Interviewer: A phenylalanine on a loop sits amid this binding site, between a patch of leucines and a loop carrying an isoleucine and an aspartate. The target is a nitrogen regulatory protein from Gammaproteobacteria, and its partner is a 90-residue minibinder.

The target sequence is: MIRLEEILTPGRSEVNVPGGSKKSVLEHIARLIGREVPGLDWETVFKALVAREKLGSTGFGNGIAIPHCRLATCGEPVSAVIHLNDSVDFDAIDGAPVDLLFVLLVPEAATDKHLELLRQIASMLDSKDVRTRLRSAKTNEALYQVVLDVQNGN

The starting binder is: MENERKRRLRRRLVEKIREMARRQLEDEEDRRNAEEAAKIIIELERDDGAVDLALDLARRLVEAFERSADGEAARRMIKRVKITYLRFRR

A model of the two together, with the target as the first chain:
Amino acid sequence: MIRLEEILTPGRSEVNVPGGSKKSVLEHIARLIGREVPGLDWETVFKALVAREKLGSTGFGNGIAIPHCRLATCGEPVSAVIHLNDSVDFDAIDGAPVDLLFVLLVPEAATDKHLELLRQIASMLDSKDVRTRLRSAKTNEALYQVVLDVQNGN
Amino acid sequence: MENERKRRLRRRLVEKIREMARRQLEDEEDRRNAEEAAKIIIELERDDGAVDLALDLARRLVEAFERSADGEAARRMIKRVKITYLRFRR
Repeated sequence: MIRLEEILTPGRSEVNVPGGSKKSVLEHIARLIGREVPGLDWETVFKALVAREKLGSTGFGNGIAIPHCRLATCGEPVSAVIHLNDSVDFDAIDGAPVDLLFVLLVPEAATDKHLELLRQIASMLDSKDVRTRLRSAKTNEALYQVVLDVQNGN
Repeated sequence: MENERKRRLRRRLVEKIREMARRQLEDEEDRRNAEEAAKIIIELERDDGAVDLALDLARRLVEAFERSADGEAARRMIKRVKITYLRFRR
């Protein structure tokens, strides 16, 4: 079982991100990941996230999106967590705009362990208490720390 | 013919899901999640290759509502429906 602390870092946790459009948020995410993860080109990440989003919105409901994709240049899973200043239209099936995003990139040859990561993230974000704590974090490090606390049962 | 019969059954199950959610789930977020699950099941049927999956998910969700009056089994199954929709795709 892969733990979220193995694939997320404080540098890939970001609060107060300007909202805009779905595409601009995905670009921001890709640039953050490309900046923080050696070997991942931001434009490649962006194109993969957009391509996956076109197959069906990753808006999970309750203001949450979980952008995710398989990526050939990704050697191991990579995650990021983002809280927006202003929510954006994400074409979520519940119609709610999105302000909280939890990103998951996995290798092209993703295994059942990688699918379990997506389930783990979705299950965590299904909790109203967790969503409130994430939204209340005022710094990048505080946002990261909420994820660690939740994963450890706190 | 056979897919059309499956779609009719699935539609009846979705209507039952909506009624059971209204009756058994008191929290508005739980009710929104149930409606989202219903919409996902409906969306899946638009793909002929997913008609069996849509029917299976609908049946399992109805069964979850029937097994637990407090809605706990239903809430878990709603989550599974939503996660099924989020699968990695190429």

How do they meet?

Designer: The binder's helix 4 lies against that phenylalanine, target F60, and along the target helix bearing L118, R119 and S123. Binder helix 2 reaches the target loops at N62 and I93. Every structure and binding outcome here comes from computational prediction, not measurement.

Interviewer: The starting binder is our parent sequence until a variant outranks it. What happens with I83W and R89A?

Designer: Predicted affinity decreases sharply. In the parent sequence, I83 rests against target R119 and A122, while R89 contacts target R52 and L55 and hydrogen-bonds to the latter's backbone. The variant has no reliable binding pose. Tryptophan may be too bulky and alanine too short, but their effects cannot be separated.

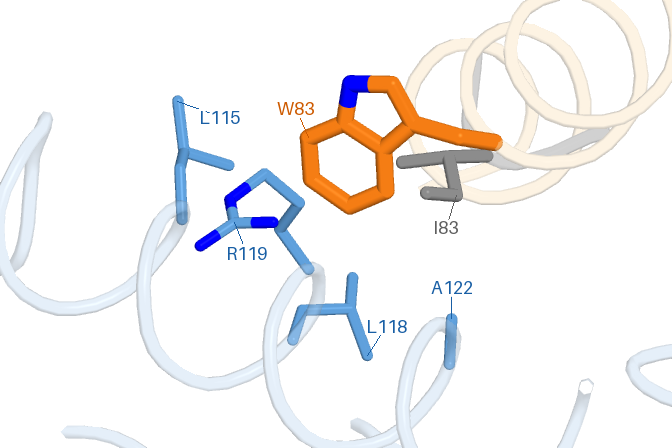
Binder edit I83W near target L115, L118, R119 and A122, with the old side chain gray, the new one orange and target residues blue. Each close-up shows one of several predicted models, with close polar atoms joined by dashes; the text follows the consensus of the predictions, so the two can differ.

Interviewer: And R89K alone?

Designer: It is expected to reduce affinity. The complex is too uncertain to assign contacts to the lysine. Since the positive charge is retained, arginine's reach or hydrogen-bonding geometry probably matters beside target L55.

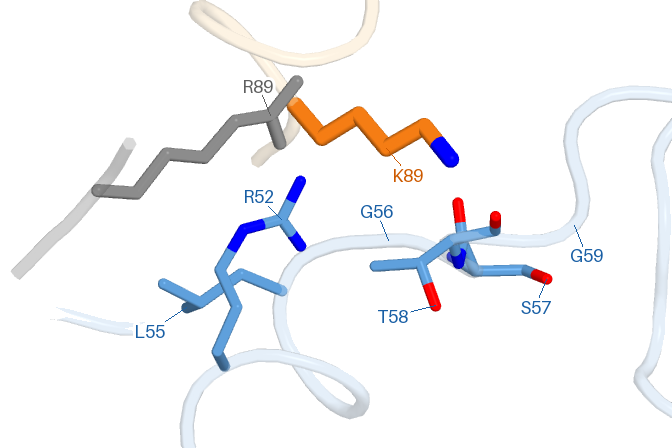
R89K overlaid on the parent pose, near target R52, L55 and G56.

Interviewer: What about E29Y with R90Y?

Designer: This variant is expected to be a weaker binder. Binder E29 hydrogen-bonds to target N62 and forms a salt bridge with target R131, whereas binder R90 sits near the like-charged target R70. The tyrosines cannot be placed confidently, but losing the bridge may outweigh any relief from repulsion.

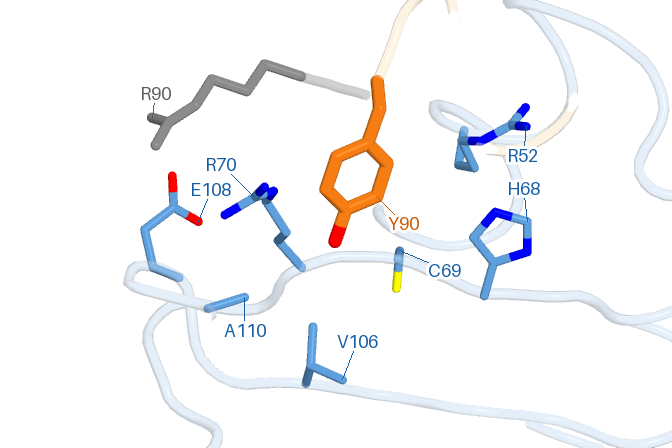
R90Y superimposed on the parent pose, with target R52, H68 and R70.

Interviewer: How do I40V and F88P fare together?

Designer: They are predicted to be strongly deleterious. Binder I40 only grazes target I93, but binder F88 nestles among target residues including H68, V106, L115 and L118. No dependable pose emerges. Proline removes the aromatic ring and tends to disrupt helices, making it the likelier cause, though the pair does not isolate it.

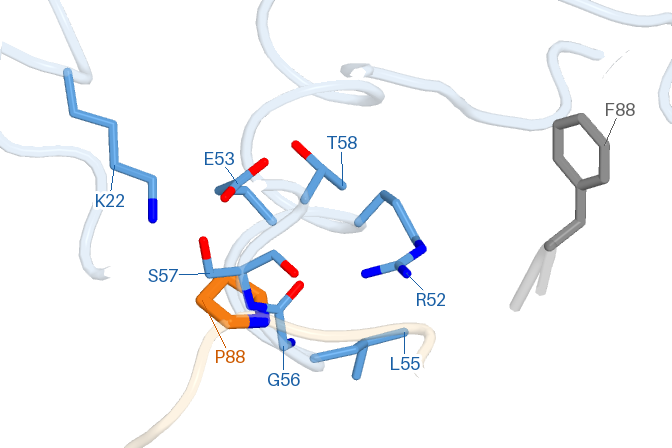
F88P laid onto the parent pose, with target R52, L55 and T58.

Interviewer: Take I83L with L86Y.

Designer: Predicted affinity decreases greatly. Binder L86 fits against target T58, F60 and H68, a helical turn from binder I83. Tyrosine might crowd that space, and leucine branches differently from isoleucine. Without a trustworthy pose, either explanation is tentative.

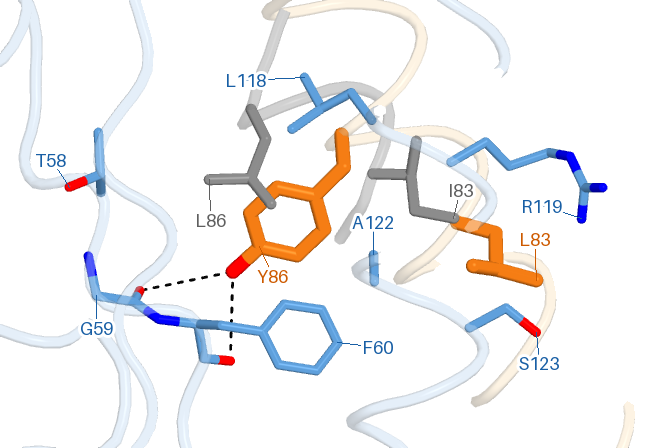
L86Y and I83L beside target T58, F60, L118 and R119.

Interviewer: What do E29K and R90N do?

Designer: They are expected to reduce affinity substantially. The new contacts are uncertain, but lysine reverses the charge that pairs with target R131, plausibly turning attraction into repulsion. Asparagine removes a positive charge near target R70, with an unknown effect of its own.

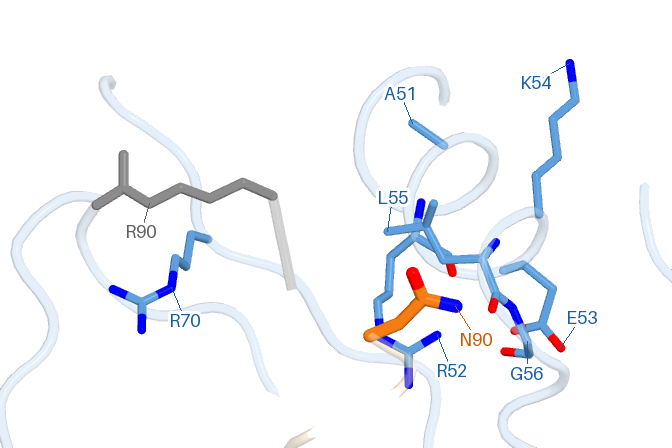
R90N overlaid on the parent pose, with target R52, L55 and R70.

Interviewer: And E29G by itself?

Designer: That is expected to be a much weaker binder. Glycine has no side chain to reach target N62 or R131, and the variant finds no convincing placement. This isolates binder position 29 as important, although glycine could also destabilize helix 2.

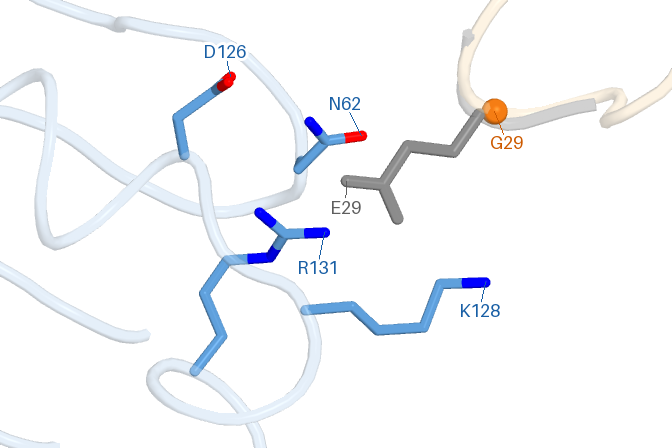
E29G superimposed on the parent pose, near target N62, K128 and R131.

Interviewer: What comes of E36T?

Designer: Predicted affinity increases greatly, and this variant becomes the parent sequence. The glutamate touches target I93 but brings its negative charge close to target D94. Threonine, small and uncharged, rests against D94 instead, so relief from repulsion is a plausible explanation.

Other contacts shift too. Binder K82 gains a salt bridge with target D126, binder I83 reaches target F60, and binder E29 meets target K128. Hydrogen bonds from binder K82 to the target F60 backbone and from binder L86 to target H68 disappear, as does binder R89's packing against target R52.

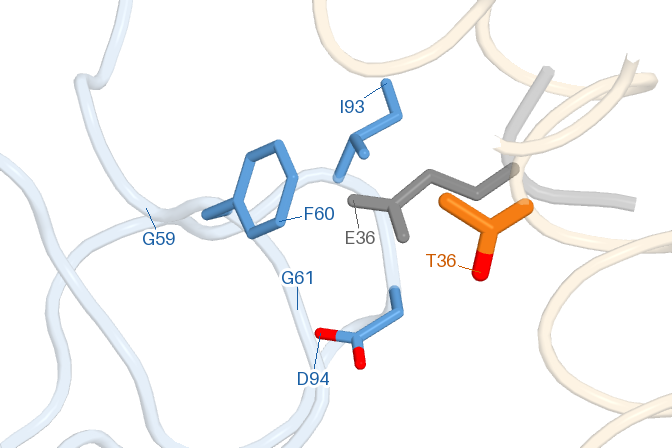
E36T beside target F60, I93 and D94.

Interviewer: With T36 in place, what about R87L?

Designer: It is expected to enhance affinity, and it is carried forward. Both side chains contact target L118, but leucine presumably suits that nonpolar neighbor better and removes a positive charge near target R119. Binder I83 also gains contact with target S123, while binder L86 loses contact with target T58 and a backbone hydrogen bond to target R52.

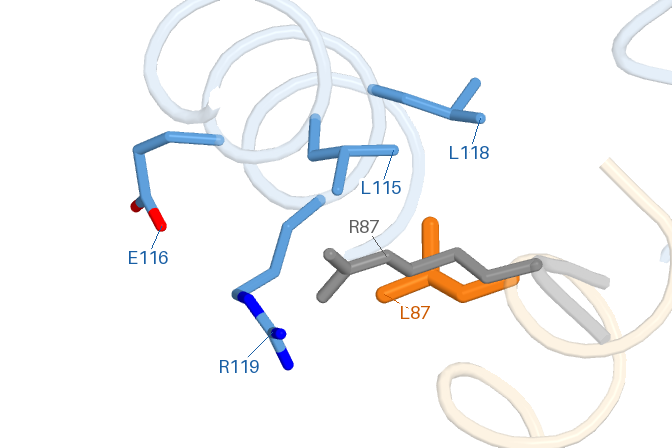
R87L near target L115, L118 and R119.

Interviewer: How does K39R compare?

Designer: It is predicted to be neutral, so the parent sequence keeps lysine. Arginine preserves the contact with target I93 and adds hydrogen bonds to the backbone of target I93 and D94. Those bonds may merely replace ones otherwise made with water.

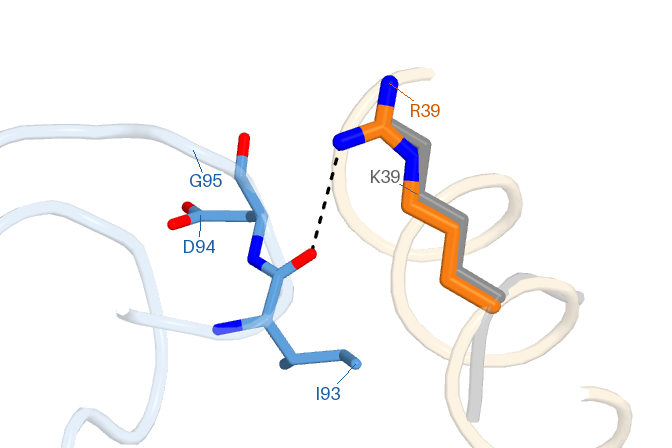
K39R beside target I93, D94 and G95.

Interviewer: What happens with N33Y?

Designer: Predicted affinity decreases steeply. Asparagine hydrogen-bonds to target N62. Tyrosine does too, while also leaning against it and bonding to target R131. The contacts do not explain the loss, a reminder that extra interactions need not improve a design.

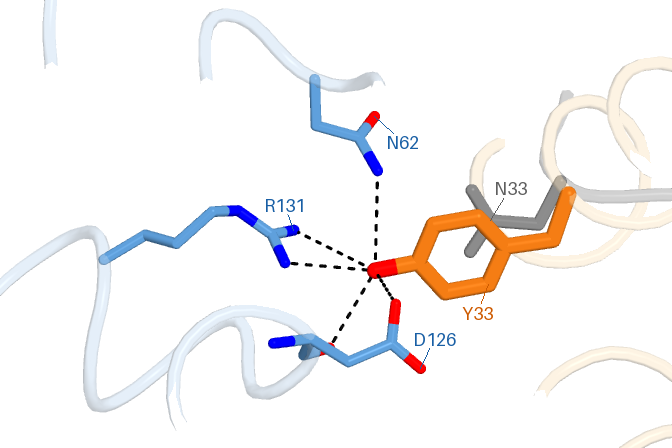
N33Y near target N62, D126 and R131.

Interviewer: Consider R80E together with R90A.

Designer: The pair is predicted to be beneficial, and both edits join the parent sequence. Binder R80 has no consistent partner, whereas glutamate forms a salt bridge with target R119. Alanine at binder position 90 gives up contact with target L115, but removes the like charge beside target R70 and bonds to that arginine through its own backbone. Binder R89 also picks up packing against target L55. Both edits appear to suit the target's positive charges, so neither gets sole credit.

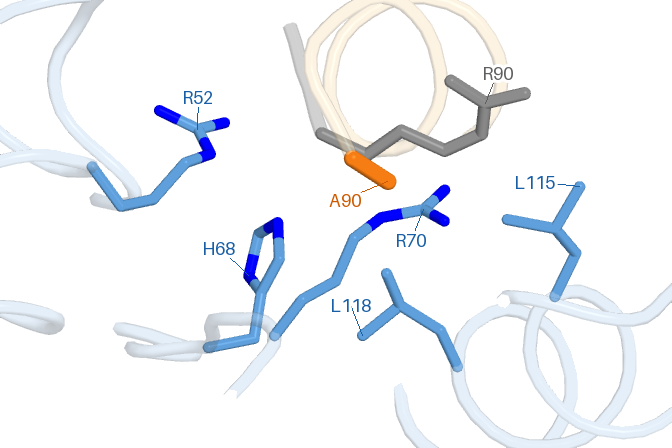
R90A with target R52, H68, R70 and L115.

Interviewer: What about K82R and L86R?

Designer: They are expected to reduce affinity markedly. At binder position 82, arginine keeps the contacts with target F60 and D126 and adds a hydrogen bond to the F60 backbone. At 86, leucine sits among target F60, I66, H68 and L118. Its replacement bonds to the backbone of target S57 and G59, but leaves I66 and H68 and brings positive charge near target R52. Binder R89 also stops packing against target L55. Charge in a largely nonpolar pocket seems the likelier problem, though the edits are not separated.

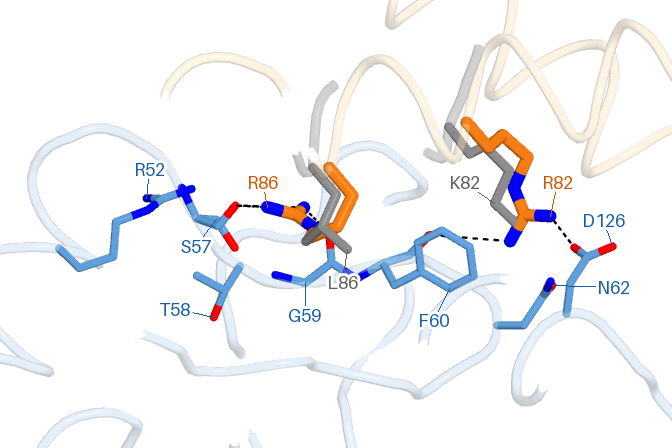
L86R and K82R among target R52, T58, F60 and D126.

Interviewer: And D47R?

Designer: Predicted affinity is essentially unchanged, and the edit is not kept. Neither residue at this binder loop position makes a lasting contact with the target, which probably explains why charge reversal is tolerated. Binder R32 gains a hydrogen bond to target N62 without evident benefit.

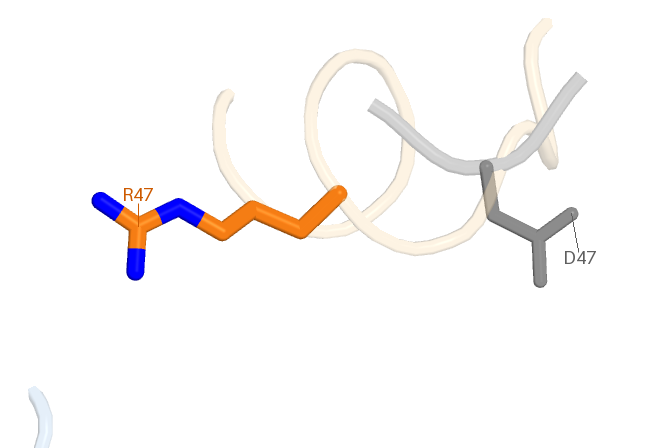
D47R with the parent binder laid onto the variant's pose and no target residue near enough to draw.

Interviewer: How does K39E with I83E fare?

Designer: That variant is expected to be a far weaker binder. Glutamate at 39 still contacts target I93. At 83, isoleucine's packing against target F60, R119 and S123 gives way to glancing contacts. Binder L87 gains target L115, but binder E80 loses its bridge to target R119, and binder T36 and L86 lose target D94 and H68 respectively. Poorer packing at 83 may be responsible, though an acid near target D94 could contribute.

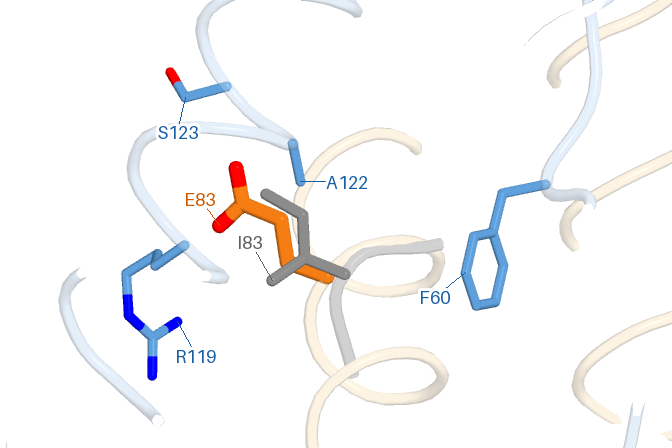
I83E beside target F60, R119, A122 and S123.

Interviewer: What does K39M do?

Designer: It is predicted to be neutral, and lysine stays. Methionine lies against target I93 as lysine does, and binder R32 gains a hydrogen bond to target N62. With lysine, arginine and methionine performing alike, a long side chain seems sufficient here without a positive charge.

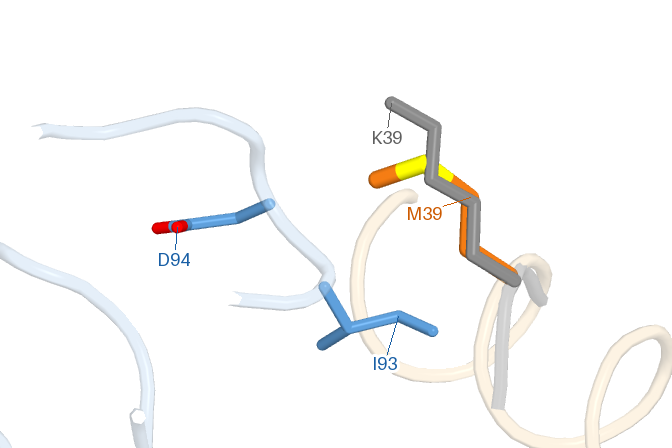
K39M near target I93 and D94.

Interviewer: And I83D?

Designer: Predicted affinity decreases. Aspartate only brushes target A122, abandoning isoleucine's contacts with target F60, R119 and S123. Binder Y85 reaches target F60, but binder K82 loses it, binder L86 leaves target H68, and binder E80's salt bridge breaks. This single edit suggests that nonpolar packing at 83 supports neighboring contacts.

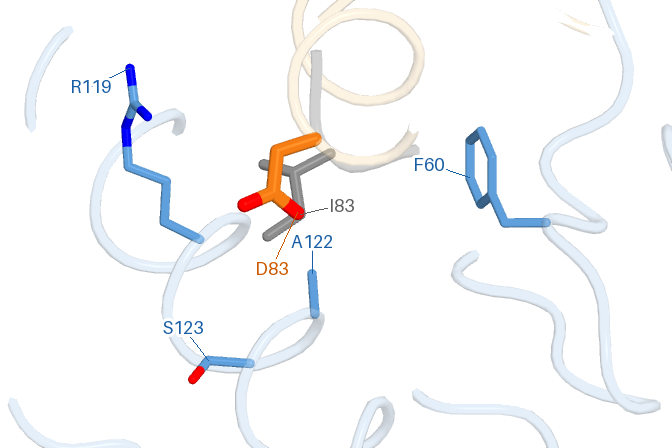
I83D with target F60, R119, A122 and S123.

Interviewer: Which design ranks highest overall?

Designer: The one carrying E36T, R80E, R87L and R90A. It is expected to be a much stronger binder than the start, and its interface is predicted with confidence.

Its sequence is: MENERKRRLRRRLVEKIREMARRQLEDEEDRRNAETAAKIIIELERDDGAVDLALDLARRLVEAFERSADGEAARRMIKEVKITYLLFRA

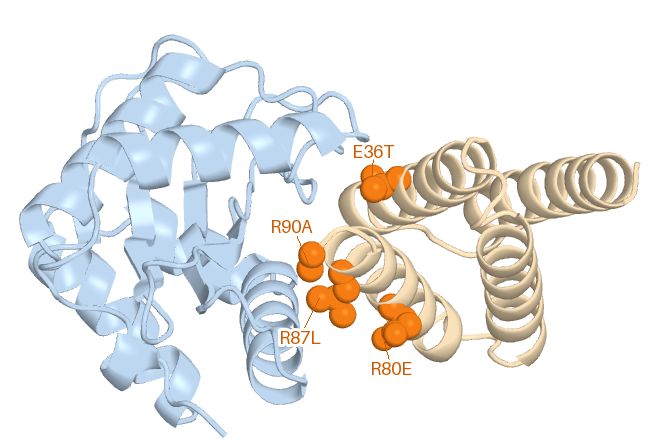
The final complex, with the target pale blue, the binder pale orange and side chains that differ from the start as orange spheres.

Interviewer: What does this target want from a binder?

Designer: The predictions favor a nonpolar face on helix 4, with binder I83, L86 and L87 covering the area around target F60 and L118. Around it they favor complementary charges: binder E29 with target R131, binder E80 with target R119, and binder K82 with target D126.

On helix 2, they prefer asparagine over tyrosine at 33 and uncharged threonine over glutamate at 36, while 39 accepts several long side chains against target I93. At the binder's tail, they favor arginine at 89 beside target L55 and, alongside E80, alanine at 90. Binder F88 packs extensively at the start but is absent from the final contacts, so its role is uncertain.

They argue against removing the acid at binder position 29, putting one at 36 or 83 and, on the evidence of paired edits only, placing tyrosine or arginine at 86 or proline at 88.